Designing a minibinder against an actinomycete cysteine hydrolase

How does a small helical protein grip a surface made largely of loops, where aromatic rings sit among charged side chains? On this cysteine hydrolase from Actinomycetes, a binder had to cover the rings without leaving nearby polar groups short of partners. All structures and outcomes here were computed, and none was measured.

The target: MGNNPRVEEPYDLGPDHTVLLGVDLQQGFSDGGWEHTPDAPAAVANFRAAAAAWRAAGGRVVLCREIYYPEDYPGPDGQPIPEVVAHHPLMSGRDNAEFYPDLVGADDVVMRKTGFSAVADGNLIEILTDNGWDTVVMGGLTTPICVGTTSDALSMAGIKVVILEDACASQSFEGFSAQDAHEFALARFRYLFGQTMTTSQFVAQTDAGAEMRSRVLGPAV

The starting 90-residue binder: MSEAFDRFSEEEKDKIMSLGPWMLRRAGAVRPLTNEEILEFLDELFDIVEAMPPEDREELLSLLAAAGRDGTALERAARLFERARRRARR

Predicted structure:
């Protein structure tokens, strides 16, 4: 069903079977963006810190984004519809569709989704299976929507999931403030499916694990 | 695209188009939409907005202009649009 931190041990987040996932860390989810997400800058900064520590420890990063291309909208003549290409908010080349700066590492996997869930609307499960990843640590935008639908689907597929609580941010909706929507999404996830931790806890744990492996194996000299 | 599209300014086209994909993402979450369904909706979008009473159209455009600073704006714009769409189909 779900887990409760009081009764479940912390998941093993070893980089040989764990991947760090960033969901829709795109400029359209921002204060002033297409989808108003006031705390996105802080969440993105935390995700950058998590990813830097994780890559330094030998971990892999997947970044998904919702993005559309001209060829997705063919008109009657088979050519892209100019009106859609020019004005669609998540069209490739529009600022809204672009990742925040300084996110993408050279060896990261970048994947596309065409809806809310990187599982239902993307090929995330195939990527996990192909790489032997059975555990996902994730952050992204927005906590109750694309992060929430993705983390639910991963959990229901038997993937262990840890959400970085301060590397996610929400919009307001349905009468809930951005903060309340964010907190409820995390609480619901902890109640039903998996674990959360702060970015600082993740970084500290990641650094400690890398230190121990260095002592056992020694530097590659 | 409909001829209604050409009757809007470039700024208005951006605002109106910001609503279409927002609504389509939510409709598609329940079941996959075909490309034909997506394109028909985007085409209908401009027809409906053009046919709105001027007061309703002004309100819609004002909400769309506020979307970047008001997290309720797109949701409210969608409700206004759906009311107009239901009237047009009757």
């Amino acid at each position: 069903m779900g887990n409760n931190p009081r009764v479940e041990e912390p998941y093993d987040l070893g980089p040989d079977h764990t991947v760090l996932l960033g969901v829709d860390l795109q400029q359209g989810f921002s204060d002033g963006g297409w989808e108003h997400t006031p705390d996105a800058p802080a969440a993105v900064a935390n995700f950058r810190a998590a990813a830097a520590a994780w890559r330094a420890a030998g971990g892999r990063v997947v970044l998904c984004r919702e993005i559309y291309y001209p060829e997705d909208y063919p008109g009657p003549d088979g050519q892209p519809i100019p009106e859609v290409v020019a004005h669609h908010p998540l069209m490739s080349g529009r600022d809204n569709a672009e990742f925040y700066p300084d996110l993408v590492g050279a060896d990261d996997v970048v994947m596309r989704k065409t809806g809310f869930s990187a599982v239902a609307d993307g090929n995330l499960i195939e990527i996990l299976t192909d790489n032997g990843w059975d555990t996902v640590v994730m952050g992204g935008l927005t906590t109750p929507i694309c992060v929430g639908t993705t983390s639910d689907a991963l959990s229901m597929a038997g993937i262990k999931v840890v959400i970085l609580e301060d590397a996610c941010a929400s919009q307001s909706f349905e009468g809930f403030s951005a903060q309340d929507a964010h907190e409820f999404a995390l609480a619901r996830f902890r109640y039903l499916f998996g674990q959360t931790m702060t970015t600082s806890q993740f970084v500290a744990q990641t650094d400690a694990g890398a230190e121990m492996r260095s002592r056992v194996l020694g530097p590659a000299v | 695209m409909s001829e209604a599209f050409d009757r809007f300014s470039e700024e208005e086209k951006d605002k109106i188009m910001s609503l279409g994909p927002w609504m389509l993402r939510r409709a598609g979450a329940v079941r996959p939409l075909t490309n034909e369904e997506i394109l028909e909706f985007l085409d209908e979008l401009f027809d409906i907005v053009e046919a709105m009473p001027p007061e309703d159209r002004e309100e819609l455009l004002s909400l769309l202009a506020a979307a970047g600073r008001d997290g309720t704006a797109l949701e409210r714009a969608a409700r206004l649009f759906e009311r107009a769409r239901r009237r047009a189909r009757r």

A script chose the mutations, and each variant was built on the running best and compared with it.

The first variant combined W22->F and L60->I. Binder W22 lay against target W34 and hydrogen-bonded to target E35, while L60 had no lasting contact. The pair was predicted to be advantageous and became the running best. F22 only grazed those residues and I60 stayed clear, but binder P21 now met target W34. The smaller ring may have let the helix settle closer.

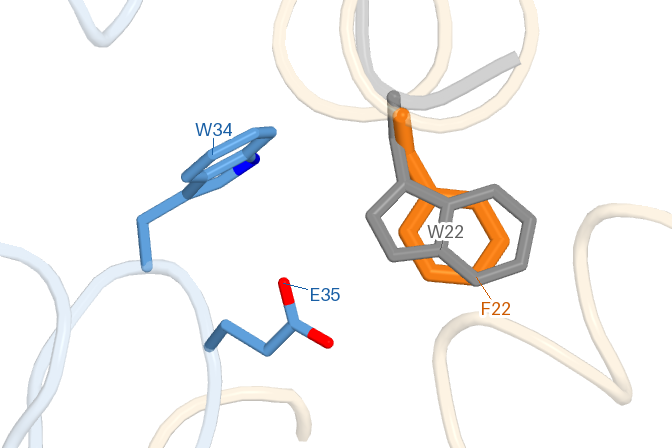
W22->F beside target W34 and E35, with the old side chain gray, the new one orange and target residues blue. The close-ups each come from a single predicted structure, whose polar contacts are dashed; a bond that most other predictions lack is treated as absent in the text.

Next came A67->S and L74->Y. Binder A67 brushed target G33, W34 and H36, and L74 rested on target E35. The change was expected to hurt. S67 only skimmed H36, Y74 had no stable contact, and binder P21 lost W34, suggesting a looser fit along this loop.

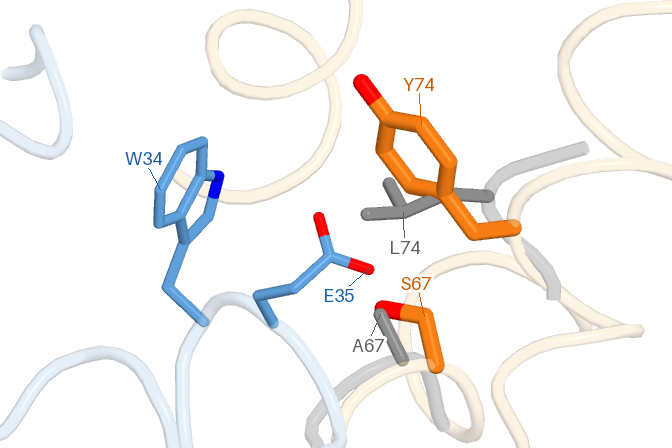
A67->S and L74->Y near target W34 and E35.

M1->N and D14->H were tried together. Binder M1 touched target E83, while D14 hydrogen-bonded to target H87 and formed a salt bridge with R94. This variant was far less likely to bind, by the model, and could not be placed reliably. Losing the negative charge opposite R94 is a plausible cause, though M1->N may have contributed.

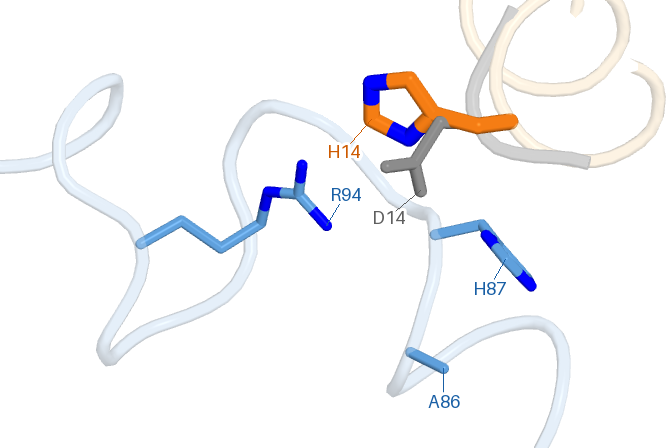
D14->H with target A86, H87 and R94.

F5->M and I38->V altered a binder ring lying across target E83 and H87 and a side chain at the edge of target Y73. They were predicted to be damaging. M5 kept E83 but lost H87, V38 remained marginal, and binder M1 gained target I81. A flat ring may cover the histidine better than a flexible chain.

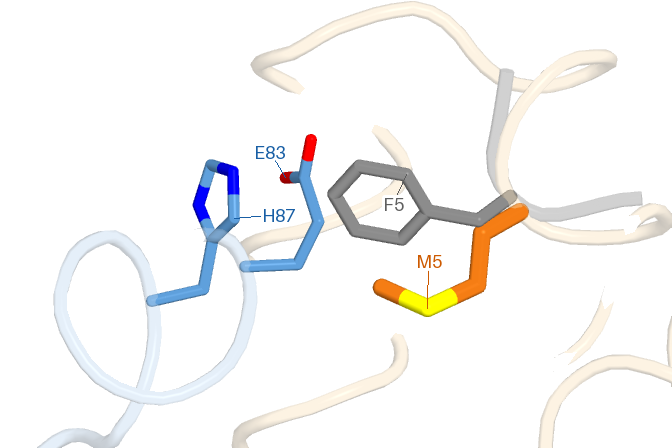
F5->M with target E83 and H87.

Another variant carried R26->Q and G68->M. Binder R26 formed a salt bridge with target E35, and G68 shared a backbone hydrogen bond with target G32. These mutations were expected to hurt badly. Q26 merely brushed target F116, M68 leaned on G32 without the bond, and binder E10, S18 and P21 lost interactions. Either the missing charge or the loss of a flexible glycine could be responsible.

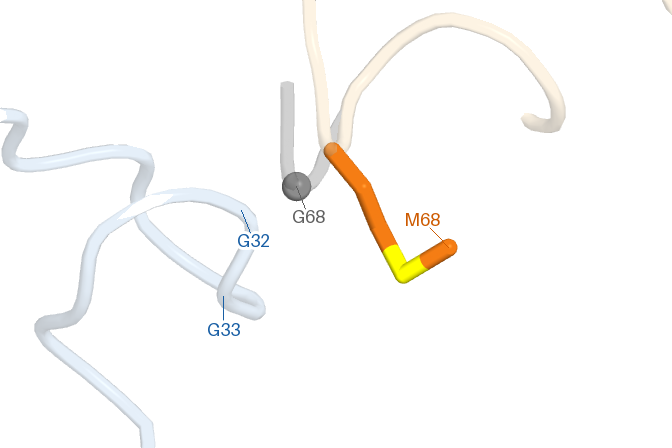
G68->M with target G32 and G33.

F22->L was paired with I38->V, at binder positions that lightly touched target W34 and E35, and Y73, respectively. The prediction was strongly damaging. L22 lost touch with the target, V38 settled against Y73, and binder L42 left target V84. Position 22 may need a ring, although I38->V had now appeared in both this setback and an earlier one.

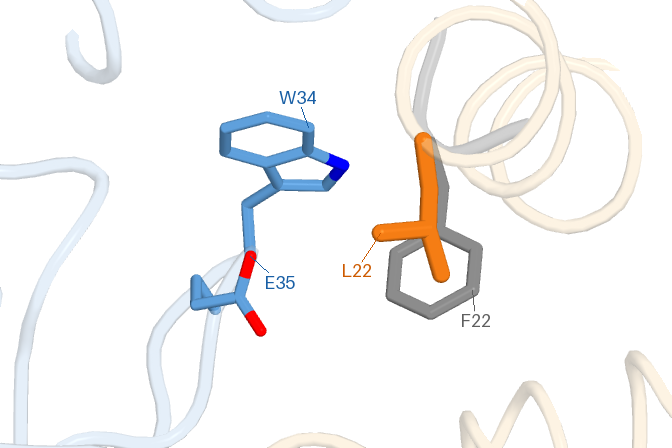
F22->L with target W34 and E35.

K13->N and R25->Q each removed a positive charge. Binder K13 lay against target H87, while R25 formed salt bridges with target E35 and E66, touched F116 and sat near the like-charged K113. The pair was predicted to be tolerated, leaving the running best unchanged. N13 kept H87, and Q25 hydrogen-bonded to E66 while still touching F116. Relief from repulsion may have offset the lost salt bridges.

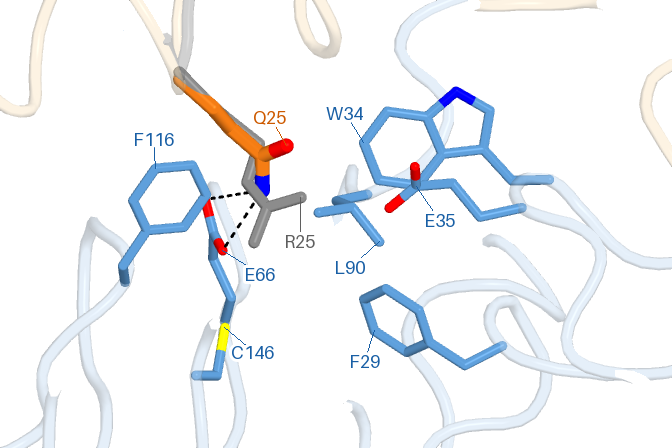
R25->Q among target residues including W34, E35, E66 and F116.

Then came E10->F and G71->D. Binder E10 hydrogen-bonded to target H87, and G71 just reached target H36 and S172. By the model, binding became much less likely, and no dependable arrangement emerged. Phenylalanine cannot make that hydrogen bond, and aspartate may have strained or crowded the loop.

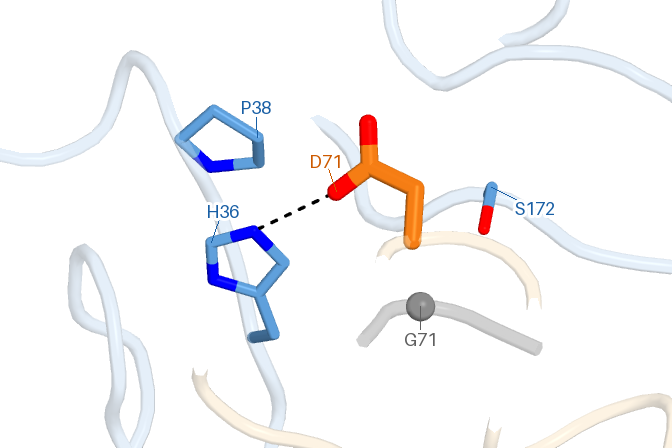
G71->D with target H36, P38 and S172.

D70->K and E75->V replaced acidic binder residues. D70 grazed target H36, while E75 lay on target F173 and hydrogen-bonded to the backbone of E174, despite their like charges. The pair was predicted to be very damaging. K70 found no partner, V75 hardly reached E174, and binder E10, D14 and S18 lost polar interactions. The backbone bond may have been worth more than the repulsion cost.

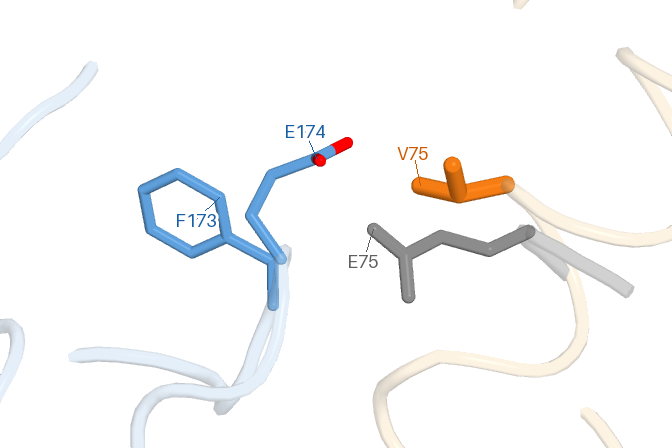
E75->V with target F173 and E174.

R25->W and E75->H revisited the binder arginine beside target E35, E66 and F116, and the glutamate beside F173 and E174. They were expected to hurt considerably. W25 hydrogen-bonded to E66 and touched F116, while H75 kept F173 but lost the backbone bond. Binder I38 gained target Y73, but M17, S18 and P21 lost interactions. Since glutamine had been tolerated at 25, tryptophan's bulk or the loss of E75 seemed likelier causes than the lost positive charge.

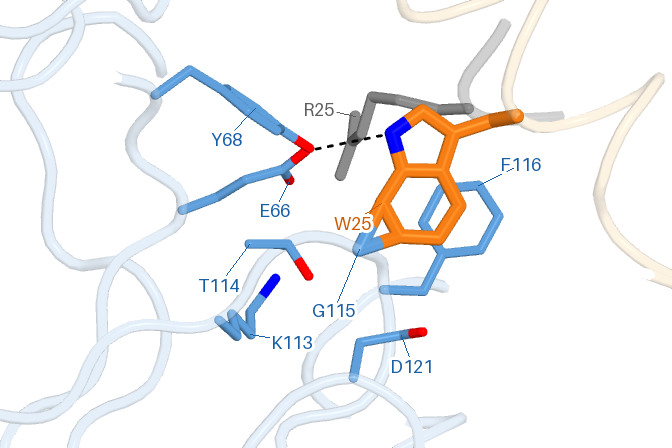
R25->W among target residues including E66, K113 and F116.

In A29->L with N35->R, binder A29 had rested on target F116, and N35 had no persistent partner. The model made this variant far less likely to bind. L29 still met F116 and R35 reached target P74, but binder P21 lost W34. The larger side chains may have propped the surfaces apart.

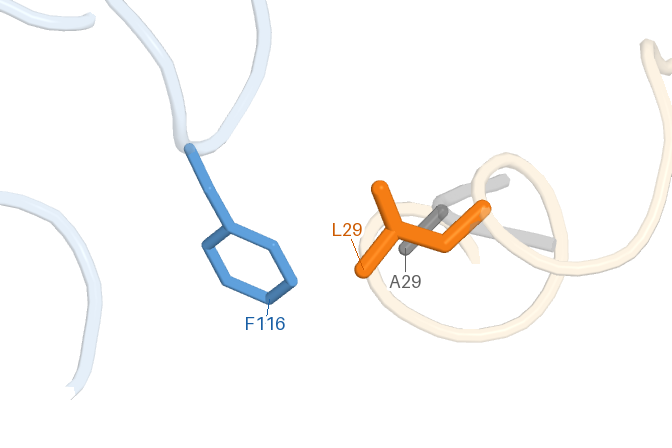
A29->L with target F116.

K15->D and D43->S changed binder residues with no regular target contact. The pair was expected to help and became the running best. Neither new residue engaged the target, so the contacts do not explain the gain.

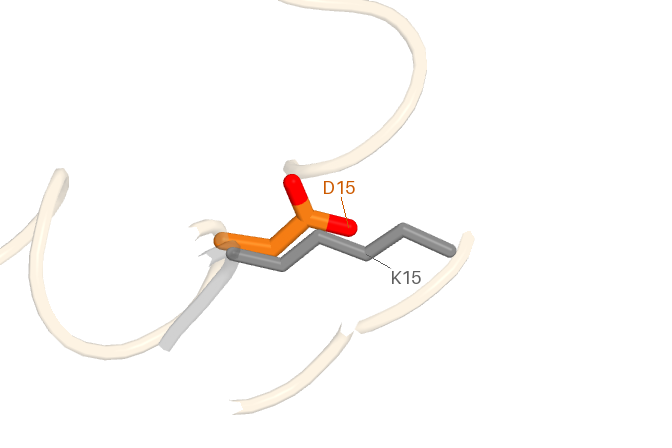
K15->D, with no target residue near enough to be drawn.

P21->V came with G28->A. Binder P21 nestled against target W34, H88 and P89, while G28 had no lasting contact. Predicted to be advantageous, this variant became the running best. V21 kept the same partners and A28 stayed clear. Binder S18 traded its backbone hydrogen bond to W34 for packing, while L39 lost target Y73 and L42 lost V84. Proline and glycine both tend to destabilize helices, so either replacement may have steadied this one.

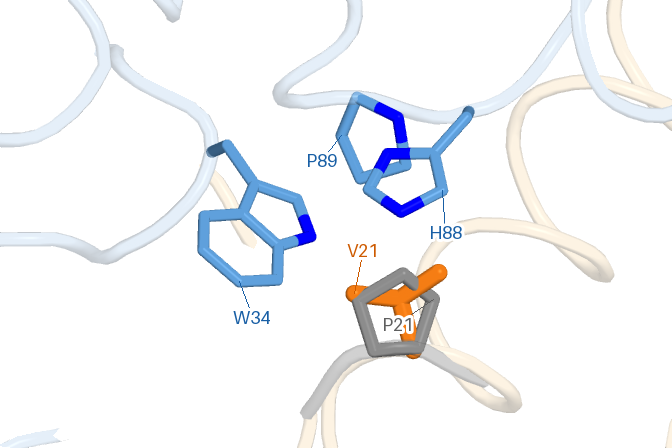
P21->V with target W34, H88 and P89.

K13->Y and A29->M enlarged the binder residues facing target H87 and F116, respectively. The predicted damage was large. Both contacts survived, but binder F5 lost E83 and H87, and D14 lost its salt bridge with R94. Crowding at either position could explain this, and would fit the earlier result with leucine at 29.

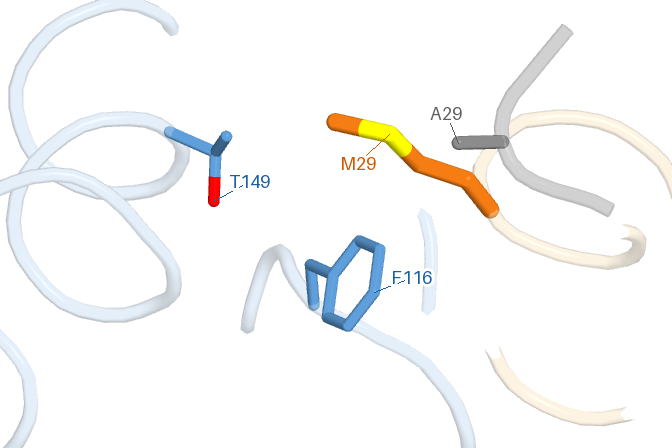
A29->M with target F116 and T149.

E10->H and V21->N changed the binder's hydrogen-bonding partner for target H87 and the valine against target W34, H88 and P89. The pair was expected to hurt. H10 touched H87 without the bond, and N21 hydrogen-bonded to H88 and kept P89 but lost W34. Binder S18 also lost W34, and M17 lost V84. The new polar bond apparently did not repay these losses.

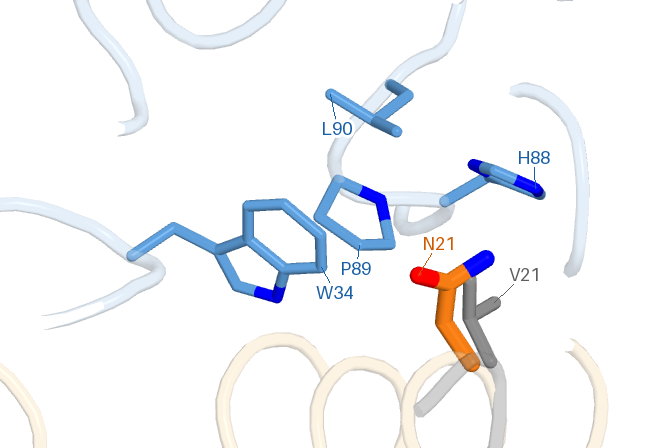
V21->N with target W34, H88, P89 and L90.

The best design overall carried K15->D, P21->V, W22->F, G28->A, D43->S and L60->I. It was far more likely to bind than the start, by the model, and its interface was predicted with confidence.

Its sequence: MSEAFDRFSEEEKDDIMSLGVFMLRRAAAVRPLTNEEILEFLSELFDIVEAMPPEDREEILSLLAAAGRDGTALERAARLFERARRRARR

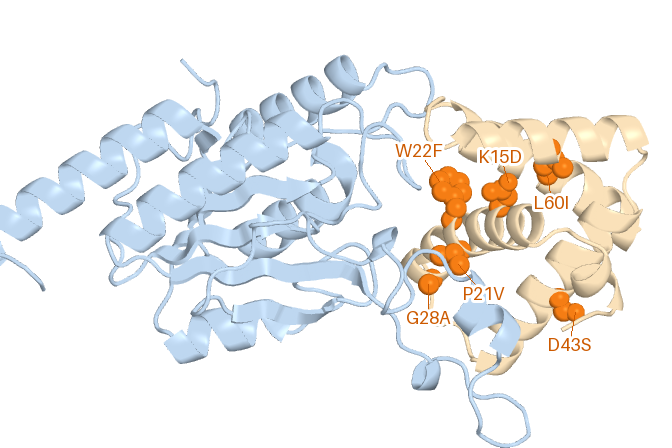
The final complex, with the target pale blue, the binder pale orange and side chains that differ from the start as orange spheres.

Because mutations came in pairs, the lessons for individual positions remain inferences. The predictions favor a binder whose second helix carries most of the interface, with a compact nonpolar residue at 21 against target W34, H88 and P89, phenylalanine at 22, and a small alanine at 29 against target F116. Around target H87, they favor an aromatic ring at binder position 5, a hydrogen-bonding glutamate at 10, and an aspartate at 14 that also pairs with target R94. Binder position 25 suits a long polar side chain, arginine or glutamine, reaching target E66.

At the edges, the predictions favor keeping binder G68 and G71 near the target backbone, and E75 against target F173 and E174. They argue against added bulk at binder positions 13, 25 and 29, polar replacements at 21, and mutations that pull the helix away from target W34 or give up the hydrogen bonds to H87.